Target, the arsenical resistance operon trans-acting repressor ArsD: MTELTVFDPPQCCSTGVCGPSVDPKLSKLAADLDWVKKQGVSVIRYNLSQQPGAFVENATVKDILQRRGEDALPVFLVDGEVMSQGSYPDRQALAAWVGIKAESADTESAGGCGGNDQSPGSGCC

Starting antibody Fv, with heavy (H:) and light (L:) chains each numbered sequentially: VH: QVQLVQSGAEVKKPGASVKVSCKGSGYTFTKYNYHWVRQAPGQRLEWIGEINPKNGNTKYNQKFKGRVTLTVDISASTAYMELSSLRSEDTAVYYCARSTNNPSDYKPIDIWGQGTLVTVSS VL: DVVMTQSPLSLPVTPGEPASISCRSSQSLQLVKGLNFLNWYLQKPGQSPQLLIYGASNRASGVPDRFSGSGSGTDFTLKISRVEAEDVGVYYCMQDFDSPRTFGQGTKVEIK

In silico complex, binder last:
């Protein structure tokens, strides 16, 4: 099973709803990741402020952060390989990385939290 | 009431193996990873490795060169360390300890067992 | 392996006075600003180690507030604002940033 792992910066939540306003870019990403998950891809998200241990346990992400700092986030990995750093992909990029076709019209799907491992207190979700 | 209770002291000859048990109580066993740490007389603490009981994944200190095997028995709430091809330099107190495997924040080793003296002599 | 170096190795103190222990790592233990993977333990005579401080500055549950940790990167300090008789033992710093996890030599704190 293909695994997409996302390492998010500290102020973002996986739904894209962060405080009093919605960032459309983050809201779209949450919807696109939900769409990817519905295609049978394992999608896991970690947030630096909530799960710093996950960032240390991933040697690739740890090295990126030590060299570039928080500006390198978000980091996207597929099966452990870095696909992007410091930018938010569109659905077509996500689909290409995980080997599926992005011809679906489901761009308006409700956003959801990416990960299944719910932290206590759930942060911005 | 949270505790880790280890098996008793062992005396072994060089070349033998030893298996130390570590029983956890007062908490949900599978919510923690189990670490093993030793302290030889007059030496600093030395991390041996860790095991995640949920999936059996292990990490080992390369110093032990495949001589150590970490296992768990979830139904008994017990972690095990087996060290083979014992040498006199392996004489030490062996501790088990736990750290949360919750993906949250820092994951320090927080609770230690009482230690198990393993003496290797001919 | 990350080498952890403590100073001093022996620290005689008078009860009620402050104590300070230094720990230096051969590599940075900082993931990003504010996140340092350095822990402090106390091993009292005849006992197993107990966690005092994690993440450089966070007190573990039940640890008195006379214990405080500070520092970042490669240099860390444990302070005891007023040493009590029950604080005697060997203090260890430990890094959990890289594998294998490694400990300092220990600092023996004794009442003089």
């Amino acid at each position: 099973m293909t695994e997409l792992t996302v390492f998010d910066p500290p102020q973002c939540c996986s739904t894209g709803v962060c405080g009093p306003s919605v960032d459309p870019k983050l809201s779209k990403l949450a919807a696109d990741l939900d769409w990817v998950k519905k295609q049978g891809v394992s999608v896991i998200r970690y947030n630096l402020s909530q799960q710093p241990g996950a960032f240390v346990e991933n040697a690739t992400v740890k090295d990126i952060l030590q060299r570039r700092g928080e500006d390198a986030l978000p980091v996207f990995l597929v099966d452990g390989e870095v696909m992007s750093q410091g930018s938010y992909p569109d659905r077509q990029a996500l689909a290409a990385w995980v080997g599926i076709k992005a011809e679906s019209a489901d761009t308006e799907s409700a956003g959801g939290c990416g990960g299944n491992d719910q932290s206590p207190g759930s942060g911005c979700c | 009431q949270v505790q880790l209770v280890q098996s008793g002291a062992e005396v072994k000859k060089p070349g033998a193996s030893v298996k130390v048990s570590c029983k956890g109580s007062g908490y949900t066993f599978t919510k923690y990873n189990y670490h093993w740490v030793r302290q030889a007389p007059g030496q600093r603490l030395e991390w041996i490795g860790e095991i995640n009981p949920k999936n059996g994944n292990t990490k080992y200190n390369q110093k032990f060169k495949g001589r150590v095997t970490l296992t768990v028995d979830i139904s008994a709430s017990t972690a095990y360390m087996e060290l083979s091809s014992l040498r006199s330099e392996d004489t030490a107190v062996y501790y088990c300890a736990r750290s949360t495997n919750n993906p949250s924040d820092y994951k320090p080793i927080d609770i230690w067992g009482q230690g198990t003296l393993v003496t290797v002599s001919s | 392996d990350v080498v952890m170096t403590q100073s001093p190795l022996s620290l005689p103190v008078t009860p009620g006075e402050p104590a300070s222990i230094s720990c230096r790592s051969s590599q940075s233990l900082q993931l990003v600003k504010g996140l340092n993977f350095l822990n402090w333990y106390l091993q009292k005579p005849g006992q197993s180690p107990q966690l005092l401080i994690y993440g450089a500055s966070n007190r573990a549950s039940g640890v008195p507030d006379r214990f405080s940790g500070s520092g970042s990167g490669t240099d860390f300090t444990l302070k005891i604002s007023r040493v009590e008789a029950e604080d005697v033992g060997v203090y260890y710093c430990m890094q959990d940033f890289d594998s294998p996890r490694t400990f300092g030599q220990g600092t023996k704190v004794e009442i003089k």

All complexes were modeled, and all binding outcomes were predicted rather than measured.

## Mutant 1: L:V32E

In the starting design, which served as the initial parent sequence, L:Val32 of CDR-L1 lay against target Leu48 and Glu70. The L:V32E mutant was predicted to be a worse binder than its parent. It could not be placed reliably on the target, but a carboxylate would probably be unfavorable beside a leucine and another glutamate.

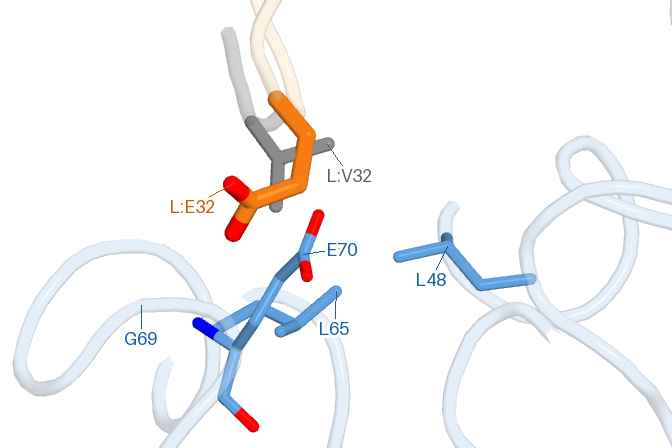
L:V32E near target Leu48, Leu65, Gly69 and Glu70, with the old side chain in gray, the new one in orange and target residues in blue. Dashes in these pictures mark polar contacts in a single prediction; a bond that most other predictions lack is treated as absent in the text.

## Mutant 2: L:D98Y

L:Asp98 of CDR-L3 formed a salt bridge with target Lys62. After L:D98Y, the binder showed a loss in predicted affinity relative to the parent sequence. The binding geometry was uncertain, although a neutral tyrosine would be expected to forfeit the charge pair.

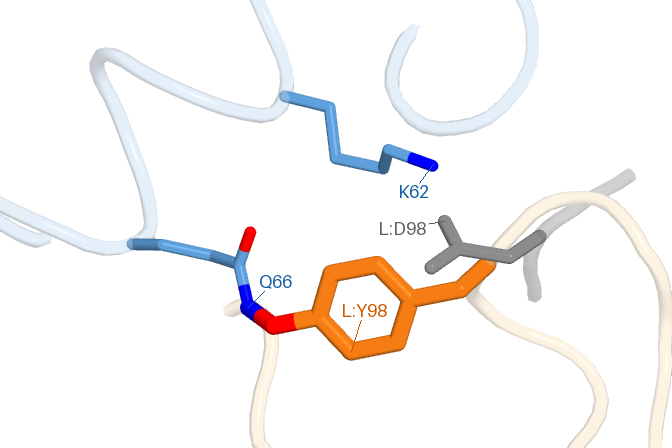
L:D98Y beside target Lys62 and Gln66.

## Mutant 3: L:F37M

The ring of L:Phe37 in CDR-L1 rested on target Pro52 and Val56. With methionine in its place, modeled binding fell below that of the parent sequence. No dependable complex emerged. A flexible side chain may cover this nonpolar patch less effectively than a flat, rigid ring.

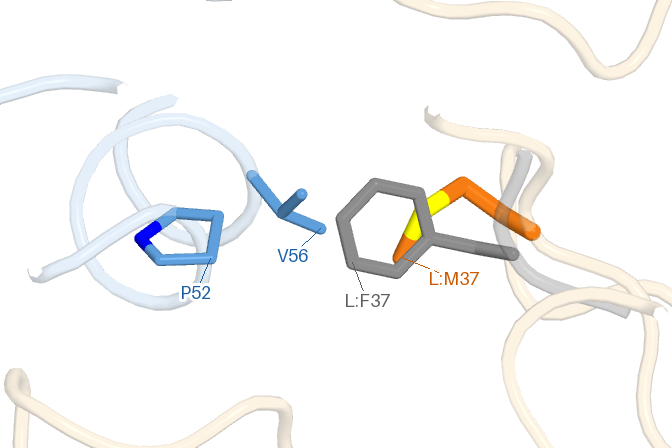
L:F37M beside target Pro52 and Val56.

## Mutant 4: L:L31W

L:Leu31 of CDR-L1 contacted target Val56, Lys62 and Leu65. Its replacement by tryptophan made the predicted hold on the target far looser. The new contacts could not be assigned, but the indole was plausibly too large for the space that leucine occupied.

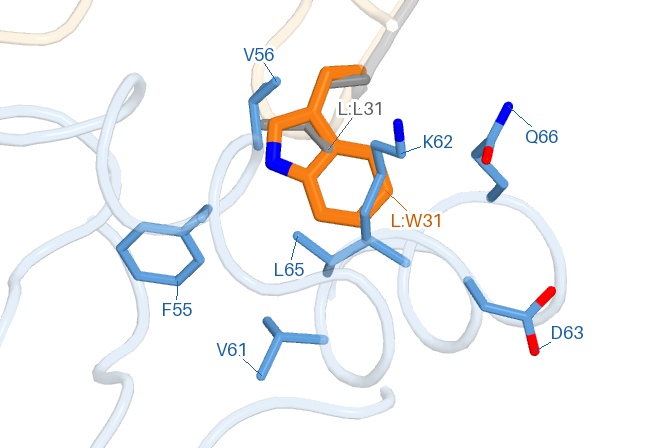
L:L31W superimposed on the parent's pose, among target Phe55, Val56, Val61, Lys62, Asp63, Leu65 and Gln66.

## Mutant 5: H:D105A/L:F97S

H:Asp105 of CDR-H3 touched target Pro52 and shared a backbone hydrogen bond with Gly53. L:Phe97 of CDR-L3 lay against target Val56, Lys62 and Gln66, with a backbone hydrogen bond to Lys62. Swapping in alanine and serine, respectively, left a weaker predicted binder, and the starting design remained the parent sequence. The mutant's placement was unresolved. Loss of the aromatic surface was a plausible cost, but the two replacements were not tested separately.

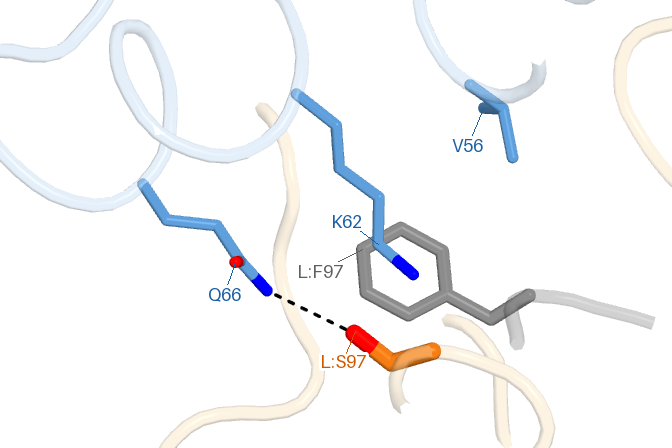
L:F97S beside target Val56, Lys62 and Gln66.

## Mutant 6: H:N102P

H:Asn102 of CDR-H3 had no persistent contact with the target. The H:N102P mutant was predicted to be a far better binder and became the parent sequence. Proline made no steady contact either, but L:Phe37 now reached target Gly53, and H:Glu50 came close to the like-charged target Glu57. These shifts did not readily explain so large a gain. Proline restricts the backbone and may have held the loop in a shape suited to binding.

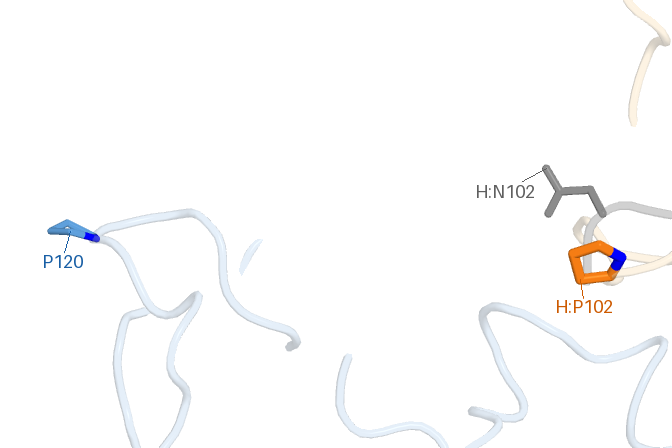
H:N102P shown with target Pro120.

## Mutant 7: H:Y106F/L:L35R

H:Tyr106 of CDR-H3 touched target Pro52, while L:Leu35 of CDR-L1 spanned target Leu48 and Pro52. After H:Y106F/L:L35R, the binder showed a large loss in computed affinity relative to the parent sequence. H:Phe106 kept its contact, whereas L:Arg35 only grazed target Leu48, Ser49 and Pro52. This suggested that a charged side chain suited the nonpolar patch poorly, although a cost from the missing tyrosine hydroxyl could not be excluded.

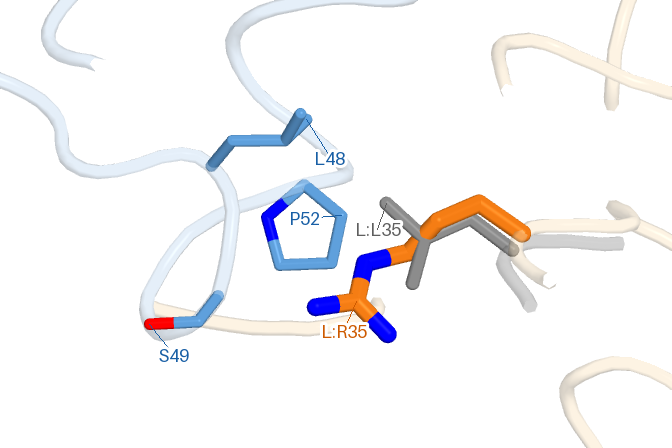
L:L35R near target Leu48, Ser49 and Pro52.

## Mutant 8: L:F37Y

In the parent sequence, L:Phe37 covered target Pro52, Gly53 and Val56. Modeled binding declined after L:F37Y. Tyrosine kept only the Val56 contact. The backbone bond from H:Asp105 to target Gly53 and the contact of H:Tyr106 with target Pro52 also disappeared, and H:Glu50 moved away from target Glu57. Accommodating the added hydroxyl may have displaced the neighboring CDR-H3.

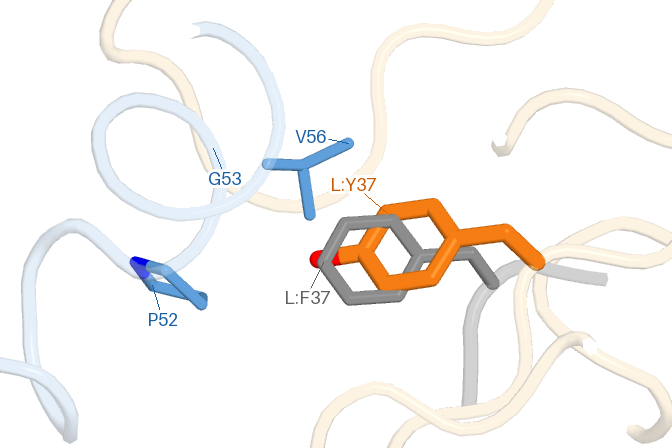
L:F37Y beside target Pro52, Gly53 and Val56.

## Mutant 9: H:D105V/L:F37Q

H:Asp105 bonded to target Gly53 through the backbone, and L:Phe37 lay over target Pro52, Gly53 and Val56. With H:D105V/L:F37Q, the predicted hold was far looser than that of the parent sequence. Modeling gave no trustworthy arrangement of the complex. Polar glutamine may have matched the nonpolar surface poorly, and branched valine may have strained the loop, but their shares of the loss were unknown.

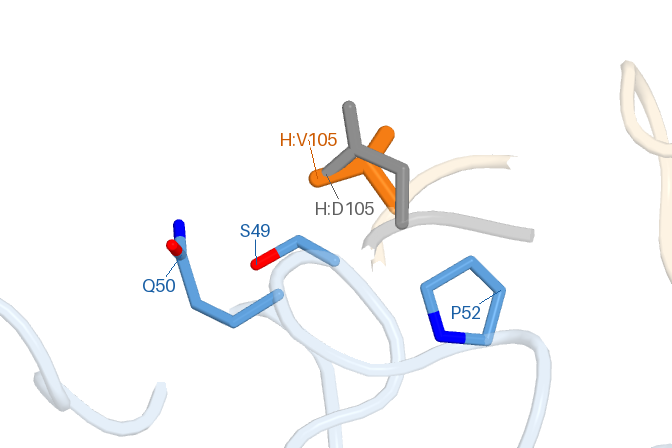
H:D105V near target Ser49, Gln50 and Pro52.

## Mutant 10: H:P103D/L:L35I

H:Pro103 of CDR-H3 touched target Ala54 in the parent sequence, and L:Leu35 contacted target Leu48 and Pro52. Introducing H:P103D/L:L35I gave a stronger predicted binder, and both replacements were carried forward. H:Asp103 lay against target Tyr46 and formed a hydrogen bond with it. L:Ile35 preserved the leucine's contacts, while L:Leu31 lost touch with target Val56. The new hydrogen bond was a plausible source of the gain, though neither replacement was examined alone.

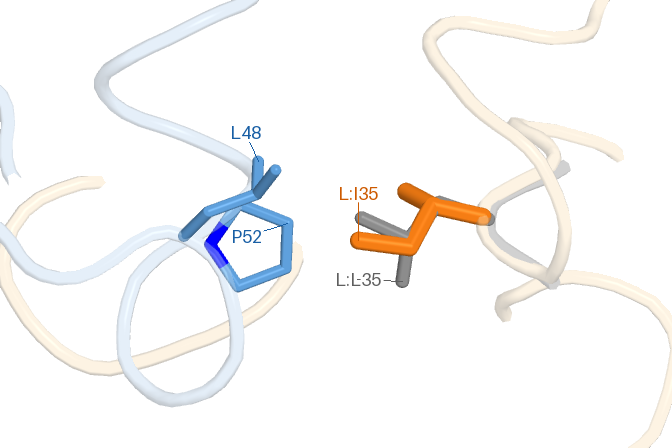
L:L35I beside target Leu48 and Pro52.

## Mutant 11: H:K31D

H:Lys31 of CDR-H1 made no stable contact with the target. The H:K31D mutant was predicted to bind about as well as the parent sequence, which was retained. Aspartate also formed no lasting contact, so the position was probably too far from the interface for a charge reversal to matter.

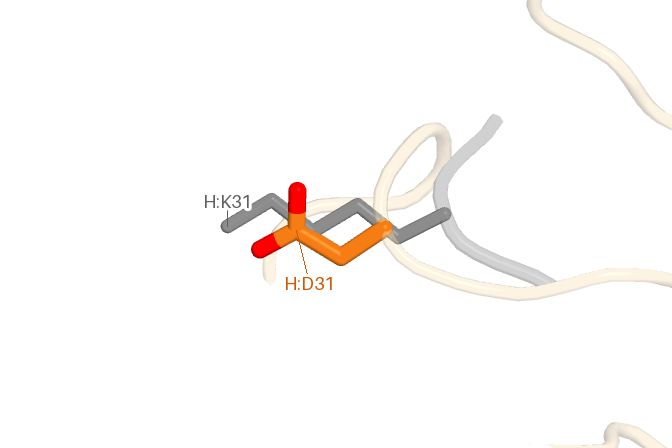
H:K31D, with no target residue close enough to be drawn.

## Mutant 12: L:F37W

L:Phe37 still rested on target Pro52, Gly53 and Val56. After L:F37W, predicted affinity dropped far below that of the parent sequence. Tryptophan reached the same residues, but H:Asp103 lost its hydrogen bond to target Tyr46. The larger ring may have shifted the target relative to CDR-H3, preserving local contacts at the expense of the fit elsewhere.

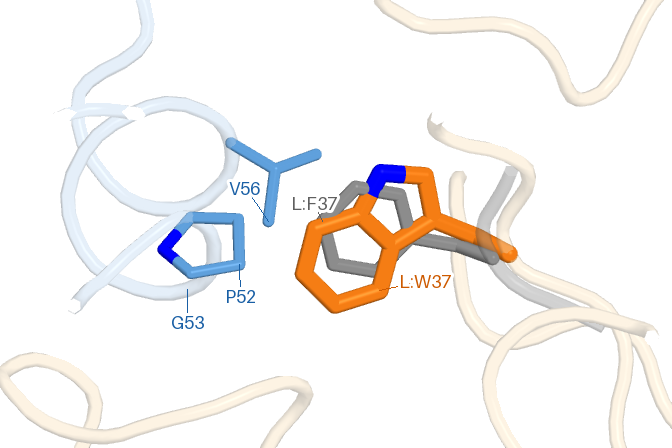
L:F37W beside target Pro52, Gly53 and Val56.

## Mutant 13: H:K107R

H:Lys107 of CDR-H3 formed a salt bridge with target Glu57. Modeled binding rose after H:K107R, and this mutant became the parent sequence. Arginine maintained the salt bridge and also packed against the glutamate. Its broad, planar guanidinium group probably offered more contact surface for the same charge.

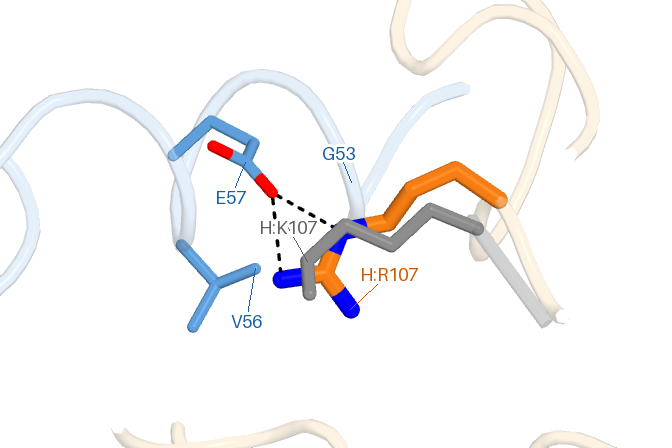
H:K107R near target Gly53, Val56 and Glu57.

## Mutant 14: H:D105P/H:R107K

H:Asp105 shared its backbone hydrogen bond with target Gly53, and H:Arg107 engaged target Glu57 through both charge and packing. Under H:D105P/H:R107K, the computed hold on the target became far looser. H:Pro105 kept the backbone bond, H:Lys107 kept the salt bridge and touched target Gly53, and L:Leu31 regained target Val56. However, H:Pro102 lost a backbone hydrogen bond to target Ala54 and a contact with Glu57, both present in the parent sequence, and H:Asp103 no longer packed against target Tyr46. The return to lysine presumably undid the preceding gain, and the added proline may have distorted the loop.

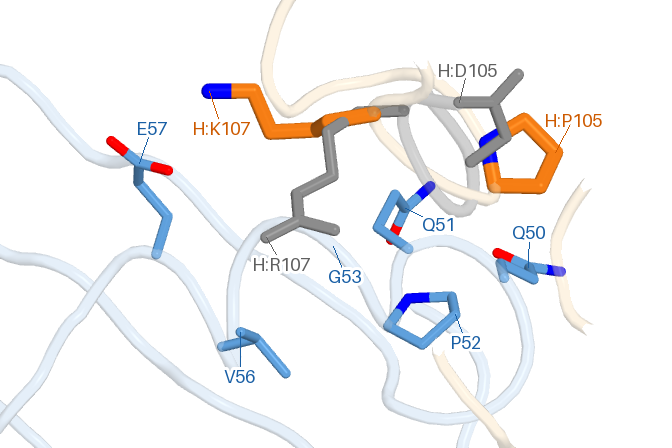
H:D105P/H:R107K near target Gln50, Gln51, Pro52, Gly53, Val56 and Glu57.

## Mutant 15: H:P102Y/L:F37L

H:Pro102 bonded to the backbone of target Ala54 and touched Glu57, while L:Phe37 contacted target Pro52 and Val56. Swapping in H:P102Y/L:F37L left a far weaker predicted binder than the parent sequence. H:Tyr102 had no steady contact, and L:Leu37 reached only target Val56, which L:Leu31 also touched again. H:Arg107 lost both its salt bridge and its packing with target Glu57, settling against Gly53 and Ala54 instead. A more flexible loop and the loss of the phenyl ring could both have contributed.

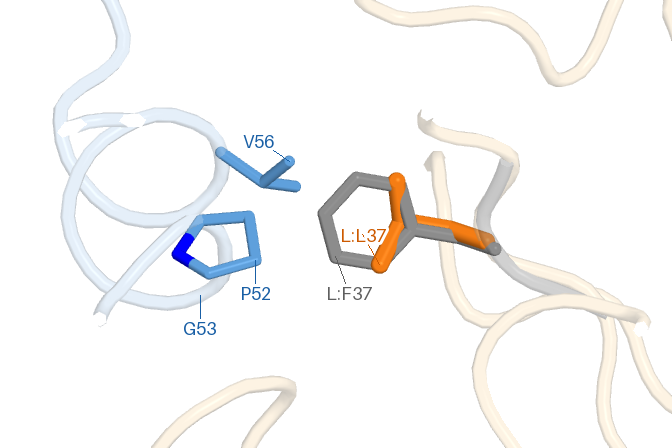
L:F37L beside target Pro52, Gly53 and Val56.

## Highest-ranked design and target preferences

Mutant 13 ranked highest, carrying H:N102P/H:P103D/H:K107R/L:L35I. It was predicted to bind far better than the starting design, and its interface was modeled with confidence.

Its sequence was: VH: QVQLVQSGAEVKKPGASVKVSCKGSGYTFTKYNYHWVRQAPGQRLEWIGEINPKNGNTKYNQKFKGRVTLTVDISASTAYMELSSLRSEDTAVYYCARSTNPDSDYRPIDIWGQGTLVTVSS VL: DVVMTQSPLSLPVTPGEPASISCRSSQSLQLVKGINFLNWYLQKPGQSPQLLIYGASNRASGVPDRFSGSGSGTDFTLKISRVEAEDVGVYYCMQDFDSPRTFGQGTKVEIK

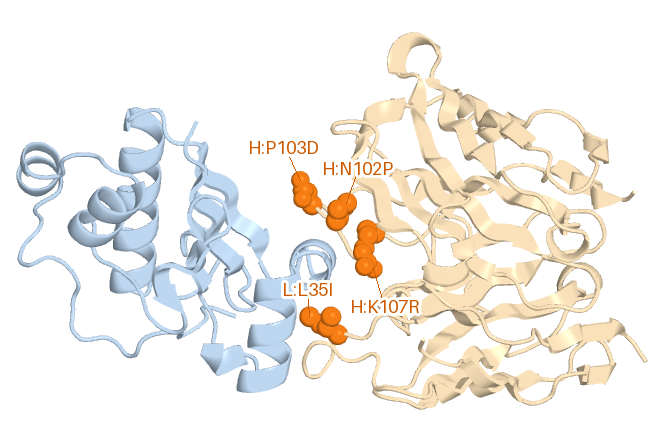
The whole final complex, with the target in pale blue, the binder in pale orange and side chains that differ from the start as orange spheres.

On the light chain, the predictions favored closely sized nonpolar side chains over target Leu48, Pro52, Phe55, Val56 and Leu65. These were L:Leu31, L:Val32, L:Phe37, L:Phe97, and isoleucine or leucine at L:35. Beside this patch, they favored the acidic L:Asp98 opposite target Lys62.

In CDR-H3, they favored proline at H:102 and arginine at H:107. The latter joined H:Lys59 and L:Arg101 in salt bridges around target Glu57, despite the nearby H:Glu50. The preferred loop also placed H:Tyr106 on target Pro52 and made backbone bonds from H:Pro102 and H:Asp105 to target Ala54 and Gly53. H:Asp103, favored together with L:Ile35, supplied a hydrogen bond to target Tyr46.

The predictions disfavored tryptophan at L:31, glutamate at L:32, tyrosine at L:98, and methionine, tyrosine or tryptophan at L:37. Evidence against arginine at L:35, serine at L:97, glutamine or leucine at L:37, and replacements of H:Asp105 came only from double mutants and was less certain.